Biochemist: A tryptophan sits among helical leucines at this site on the prophage CP4-57 regulatory protein AlpA, from Burkholderiaceae.

The target sequence is: MPFESSPVGDFRVTFGQLDPSALISPKEFACLLGITPGAFYQRNMQGEFPRPAISRNRCVRWRAADVREWLNGLNTVAQRRGRPRKSETA

The starting nanobody, numbered sequentially rather than by an antibody scheme, is: QVQLVESGGGLVQAGGSLRLSCAASRSDAITFRAGWYRQAPGKQRELVADIGLLGNTNYADSVKGRFTIARDNAKNTAYLQMNSLKPEDTAVYYCNAVVLLGGRRDLWGQGTQVTVSS

Computed backbone of the complex, before any changes:
């Protein structure tokens, strides 16, 4: 799939090229999501993001493969044919 | 309390261009996938284009080469650039997005009329 030349963040491109075992920092993950590090930390504590692969000695890291799997789960919304139903538009 | 804010659309001569925009109404909503479906009178709604968080795109065959979907992560906004418009592109265009805001939400816009006169 070709990438568009829009002014999106560089880490989105870098992330797409990372080895599956590469480790993602909280700041990198926040950048990927387009939110501040502060917002990321708050929402991570509330359980919105996948479990980190490393969470010890103030070092929190996610594997790139786990982040991709999580994103795939969010992106694989079942397609519907025809016009939307009430339950789908609310 | 989160909605999709759509803009663009309207009446244009064949061969012209329009640009649709779609953004979540809250800046703290993370948009994972956004795209457009269209529905002409008497027809089923069909996917036009979508784009994921990582910039991966899909297009309907009928619009490939003429339409371009892009996203601006800083503004959490998706754009559909529609070039070389044809009368058969006349439809109501609905933005659809999957966002994360205290949970996953699947949102639909109110729809934007696009009319292409011959």
């Amino acid at each position: 799939m070709p990438f568009e030349s829009s002014p999106v963040g560089d880490f989105r491109v870098t992330f797409g090229q990372l080895d599956p075992s590469a480790l993602i920092s909280p700041k990198e993950f926040a950048c990927l999501l387009g939110i501040t590090p502060g917002a990321f930390y708050q929402r991570n504590m509330q359980g919105e993001f996948p479990r980190p692969a490393i969470s010890r000695n103030r070092c929190v890291r996610w594997r790139a493969a786990d982040v991709r799997e999580w994103l795939n789960g969010l992106n694989t919304v079942a397609q519907r044919r025809g016009r939307p139903r009430k339950s789908e538009t609310a | 309390q989160v909605q999709l804010v759509e803009s663009g659309g309207g009446l244009v001569q064949a061969g012209g261009s329009l640009r649709l925009s779609c953004a979540a109404s809250r800046s703290d909503a993370i948009t994972f996938r956004a795209g457009w479906y269209r529905q002409a009178p008497g027809k089923q709604r069909e996917l036009v284009a979508d784009i994921g968080l990582l910039g991966n795109t899909n297009y309907a065959d009928s619009v490939k080469g003429r339409f371009t979907i892009a996203r601006d992560n800083a503004k959490n906004t998706a754009y559909l650039q529609m070039n070389s418009l044809k009368p058969e592109d006349t439809a109501v265009y609905y933005c659809n997005a999957v966002v994360l805001l205290g949970g996953r939400r699947d949102l639909w816009g109110q729809g934007t009329q696009v009319t292409v006169s011959s």

How do they meet?

Structural biologist: Every structure and outcome here is computed rather than measured. That tryptophan, target Trp70, touches the binder's Phe32 in the CDR1 loop and Leu100 in CDR3. Binder Ile30 nestles against target Leu33, Ile35, Arg43 and Phe49, while CDR2 leans on target Leu71.

Biochemist: What does the binder swap Phe32Leu do?

Structural biologist: Predicted binding is improved. Phenylalanine touches target Leu33, Trp70, Leu71 and Leu74, whereas leucine keeps only Leu74. The binder shifts, and its Ile30 leaves target Phe49. These losses don't explain the gain, but this variant becomes the working design.

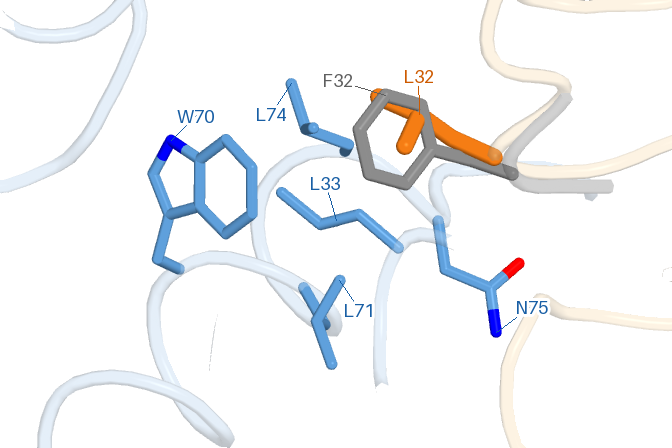
Phe32Leu, with the old side chain in gray, the new in orange, and target Leu33, Trp70, Leu71 and Leu74 in blue. Throughout, dashed lines are the polar contacts of just the one model drawn; only those that persist from model to model count as bonds in the text.

Biochemist: And Thr31Val with Leu100Ile?

Structural biologist: The pair improves predicted binding and is carried forward. Position 31 in CDR1 has no steady target contact either way. Ile100 keeps the backbone hydrogen bond to target Arg43 and the packing against Trp70, trading Phe49 for Glu48. Binder Ile30 regains target Phe49 and binder Leu32 reaches Trp70, though binder Gly103 loses a backbone bond to Glu48. Isoleucine's branching may let CDR1 settle in, but this variant cannot separate the swaps.

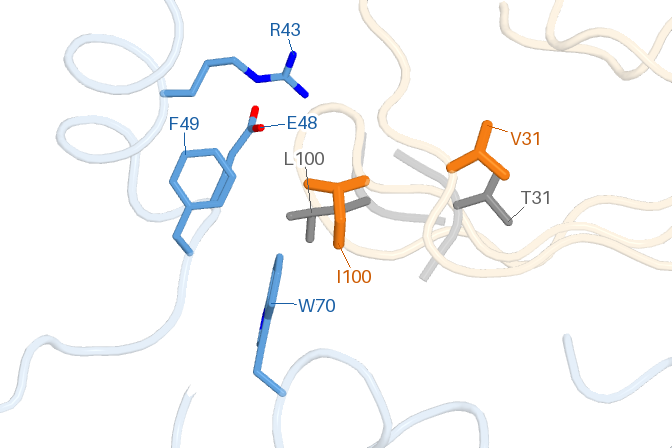
Leu100Ile and Thr31Val, with target Arg43, Glu48, Phe49 and Trp70.

Biochemist: What about Ala29Ser in CDR1?

Structural biologist: Predicted binding is essentially unchanged. The pose moves, but neither alanine nor the more polar serine finds a lasting partner on the target. The working design keeps alanine.

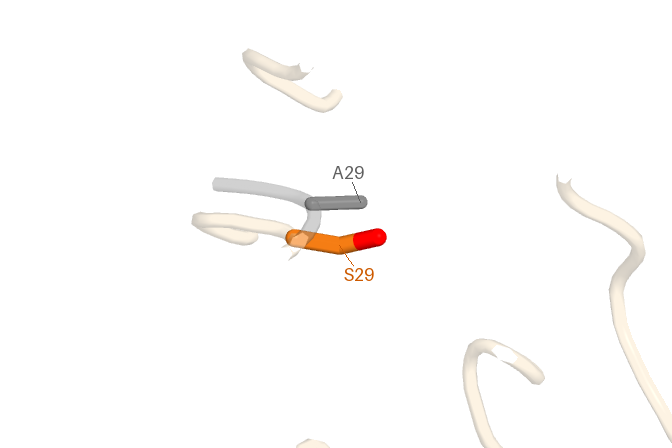
Ala29Ser, with no target residue near enough to draw.

Biochemist: How does Ile100Leu fare alone?

Structural biologist: It reduces predicted binding. Leucine adds target Phe49, and binder Gly103 recovers its bond to Glu48, but in the shifted pose the binder's Ile30 and Leu32 lose Phe49 and Trp70 respectively. Since Val31 remains, this isolates isoleucine's advantage, perhaps that it leaves room for CDR1 to pack. Ile100 stays.

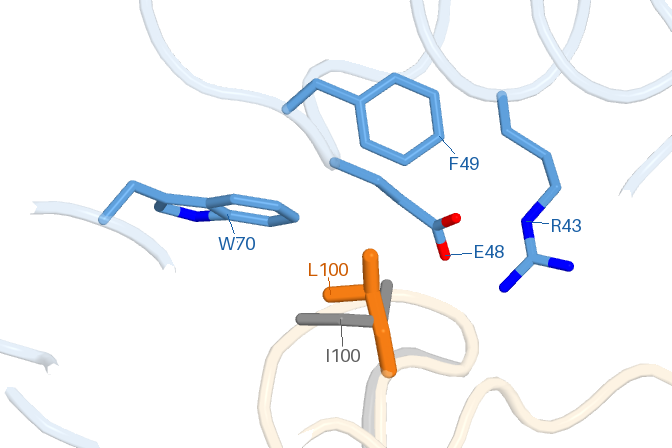
Ile100Leu, with the old binder laid onto the new pose beside target Arg43, Glu48, Phe49 and Trp70.

Biochemist: What happens with Asp28Ser and Leu32Glu?

Structural biologist: Predicted binding is greatly reduced, and no reliable pose emerges. In the working design, Asp28 bonds through its backbone to target Arg43, and binder Leu32 rests on Trp70. Burying a charge beside that ring is plausibly costly, although either swap could contribute.

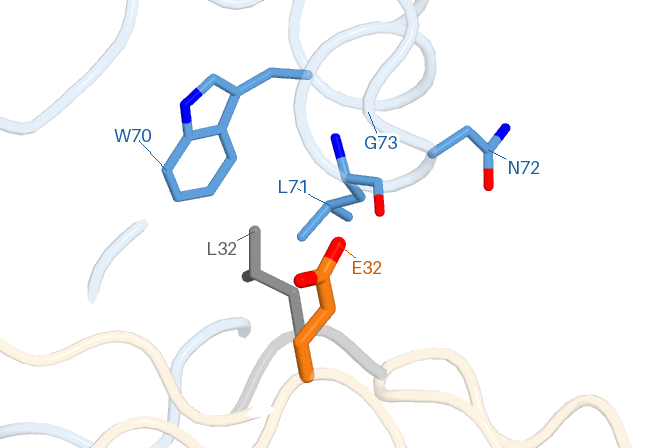
Leu32Glu, with target Trp70, Leu71, Asn72 and Gly73.

Biochemist: And Ile100His?

Structural biologist: That sharply reduces predicted binding. Histidine still touches target Trp70 and bonds to the backbone of Glu48, but the bond to Arg43 disappears. Binder Leu32 also loses Trp70, and binder Gly102 its backbone bond to Glu48. A flat, polar ring seems a poor substitute for a compact hydrocarbon here.

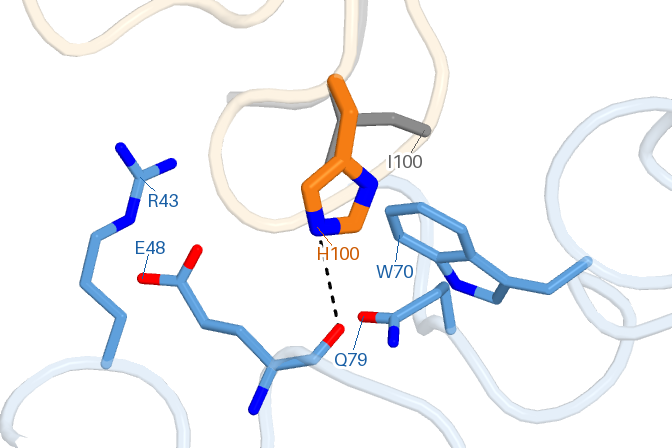
Ile100His, with the old binder laid onto the new pose beside target Arg43, Glu48, Trp70 and Gln79.

Biochemist: What about Arg104Ser with Asp106Ala, further along CDR3?

Structural biologist: Predicted binding is much reduced. Arg104 donates a hydrogen bond to the backbone of target Trp70, while serine holds no steady contact and the binder moves. Position 106 has no regular target partner before or after. Losing arginine's reach is a likely cause, though Asp106 might help shape the loop.

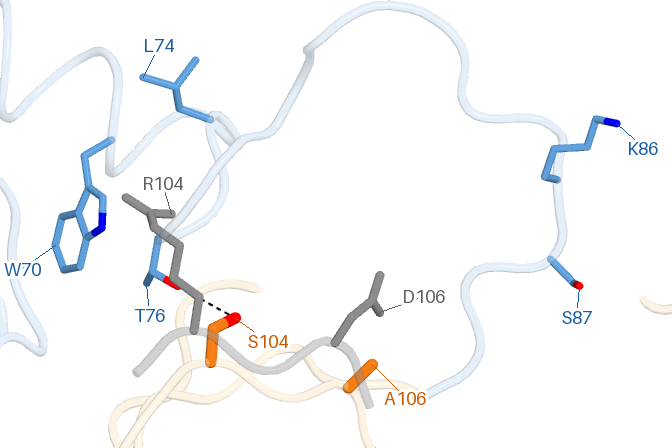
Arg104Ser and Asp106Ala, with target Trp70, Leu74, Thr76, Lys86 and Ser87.

Biochemist: And Leu101Gly with Arg104Lys?

Structural biologist: Together they greatly reduce predicted binding. Lysine keeps the charge, but in an altered pose it lies against target Leu74 without the Trp70 bond. Binder Leu101 only grazes target Arg43 and Glu48, and glycine just brushes Arg43. Charge alone may be insufficient at 104, or glycine may loosen the loop.

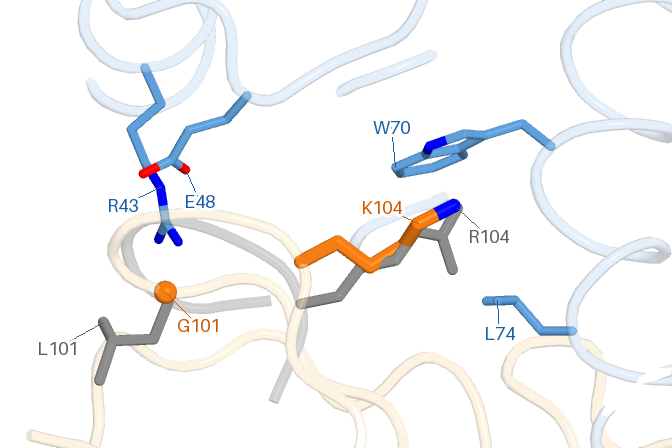
Arg104Lys and Leu101Gly, with target Arg43, Glu48, Trp70 and Leu74.

Biochemist: How do Asp28Glu and Ile30Asp fare?

Structural biologist: Predicted binding is heavily reduced, leaving the binder's placement uncertain. The swap at 28 merely lengthens an acid, but the one at 30 puts a carboxylate where isoleucine meets target Leu33, Ile35 and Phe49. I suspect that greasy patch tolerates the charge poorly, even with Arg43 nearby.

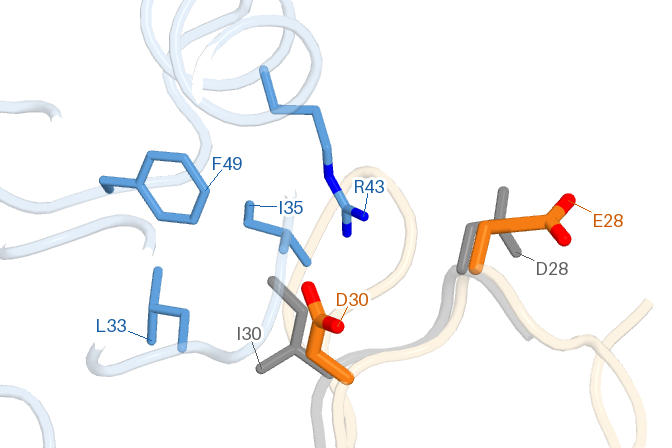
Ile30Asp and Asp28Glu, laid onto the earlier pose beside target Leu33, Ile35, Arg43 and Phe49.

Biochemist: What does Leu32Arg with Leu53Met give?

Structural biologist: Greatly reduced predicted binding, with no dependable pose. Beforehand, binder Leu32 touches target Trp70, and Leu53 in CDR2 touches target Leu33 and Leu71. Methionine remains hydrophobic, so the long, charged arginine is the likelier culprit, though it isn't tested alone.

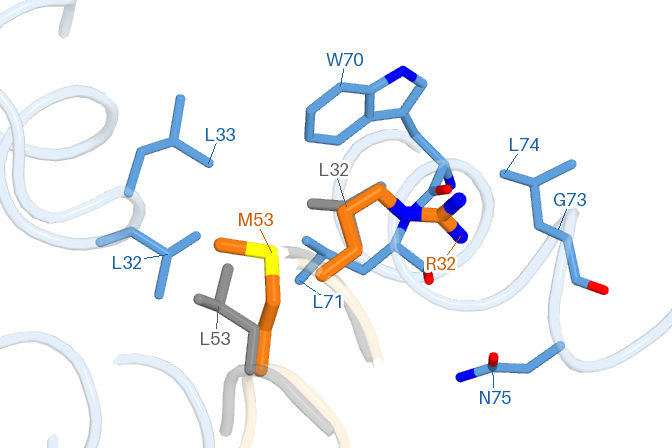
Leu53Met and Leu32Arg, laid onto the earlier pose beside target Leu32, Leu33, Trp70, Leu71 and Leu74.

Biochemist: And Asp28Ala with Gly102Ala?

Structural biologist: Predicted binding is reduced. Ala28 retains the bond to target Arg43, which uses the binder's backbone. Ala102, however, loses glycine's backbone bond to target Glu48 and only skims that residue as the pose changes. The loop may need glycine's conformational freedom to make that bond.

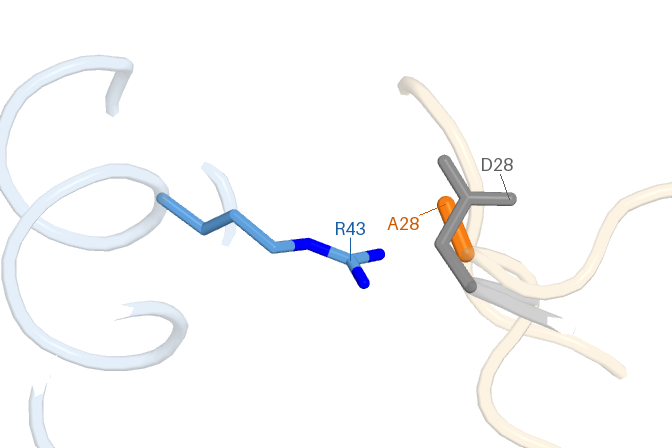
Asp28Ala, with target Arg43.

Biochemist: What about Gly103Asn with Arg104Ser?

Structural biologist: This variant strongly reduces predicted binding. The binder shifts, losing Gly103's faint touch on target Glu48 and Arg104's bond to Trp70, and neither replacement gains a steady partner. That again suggests the arginine matters, though it never changes alone.

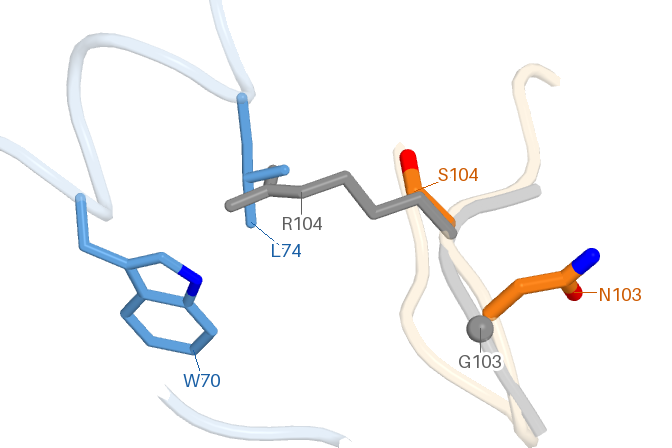
Arg104Ser and Gly103Asn, with target Trp70 and Leu74.

Biochemist: And Leu32Gln with Arg104Tyr?

Structural biologist: Predicted binding is severely reduced. Both original residues engage target Trp70, one by packing and one by hydrogen bonding. A polar amide and a bulky ring might disrupt both roles, but the pose is too uncertain to tell.

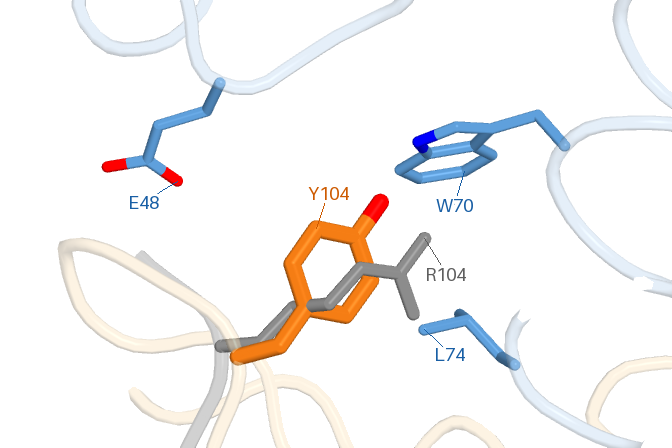
Arg104Tyr, with target Glu48, Trp70 and Leu74.

Biochemist: What happens with Ile30Phe and Leu54Tyr?

Structural biologist: They reduce predicted binding by a wide margin, and no trustworthy pose remains. Ile30 normally fits among target Leu33, Ile35, Arg43 and Phe49, while Leu54 in CDR2 meets target Arg12, Phe15, Leu32 and Leu71. Aromatic rings may be too large for one or both spots.

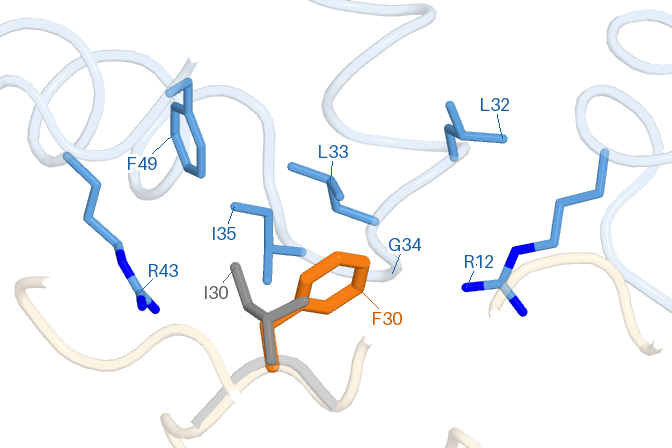
Ile30Phe, laid onto the earlier pose beside target Leu33, Ile35, Arg43 and Phe49.

Biochemist: How about Ile51Leu with Arg105Leu?

Structural biologist: Predicted binding is improved, and both swaps join the working design. Neither position, in CDR2 and CDR3 respectively, steadily touches the target before or after. The binder repositions so that its framework Asn73 hydrogen-bonds to target Arg12, although its Arg71 also approaches that like charge. Binder Leu53 and Leu54 lose target Leu33 and Leu32 respectively. The benefit looks indirect, and these mixed changes don't fully explain it.

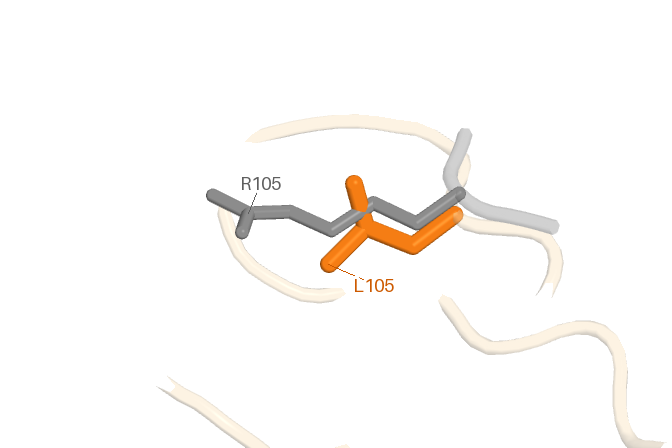
Arg105Leu, with no target residue near enough to draw.

Biochemist: And Arg33Phe with Ile100Leu?

Structural biologist: Predicted binding is greatly reduced. Arg33 in CDR1 bonds to the backbone of target Leu74 and lies against Asn75; phenylalanine, whose ring cannot donate that bond, keeps neither contact. Leu100 picks up target Phe49, but the pose moves and binder Leu32 loses Trp70. Ile100Leu alone costs less in the earlier working design, so removing arginine probably adds to the damage.

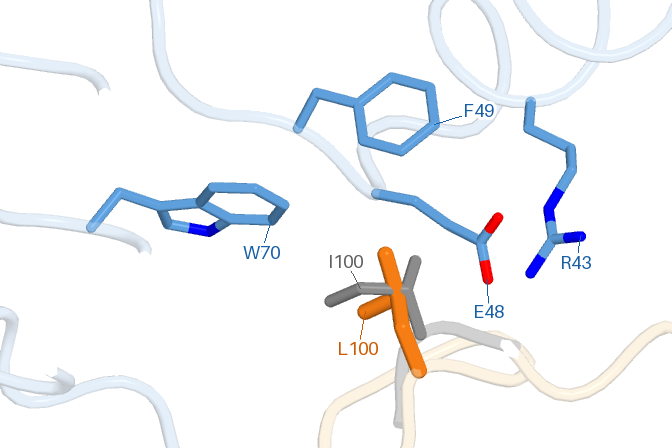
Ile100Leu, with target Arg43, Glu48, Phe49 and Trp70.

Biochemist: Which design comes out best overall?

Structural biologist: The one carrying Thr31Val, Phe32Leu, Ile51Leu, Leu100Ile and Arg105Leu. Its predicted binding is greatly improved over the start, and its interface is modelled with confidence.

Its sequence is: QVQLVESGGGLVQAGGSLRLSCAASRSDAIVLRAGWYRQAPGKQRELVADLGLLGNTNYADSVKGRFTIARDNAKNTAYLQMNSLKPEDTAVYYCNAVVILGGRLDLWGQGTQVTVSS

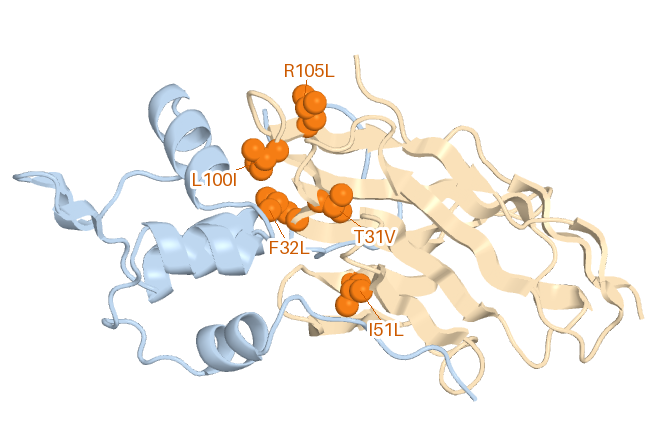
The final complex, with the target pale blue, the binder pale orange and side chains that differ from the start as orange spheres.

Biochemist: So what does this target want from a binder?

Structural biologist: The predictions favor medium-sized aliphatic side chains at the center: Ile30 against target Leu33, Ile35 and Phe49, and binder Leu32 and Ile100 against Trp70. Shape counts, since leucine beats phenylalanine at 32, and isoleucine beats leucine and histidine at 100. The binder's Leu53 and Leu54 cover target Leu71, and its Val98 meets Leu74. From the framework, Tyr37 and Leu47 rest on target Arg80, and Trp108 on Pro84.

Around that center, they favor hydrogen bonds: binder Arg33 and Arg104 to the target backbone at Leu74 and Trp70, binder Asn73 to Arg12, the binder backbone at 28 and 100 to Arg43, and Gly102 to target Glu48.

They argue against charged or polar residues at binder positions 30 and 32, aromatic rings at 30 and 54 together, and replacing Arg33, Gly102 or Arg104. Those warnings come from paired swaps, so each residue's share remains an inference.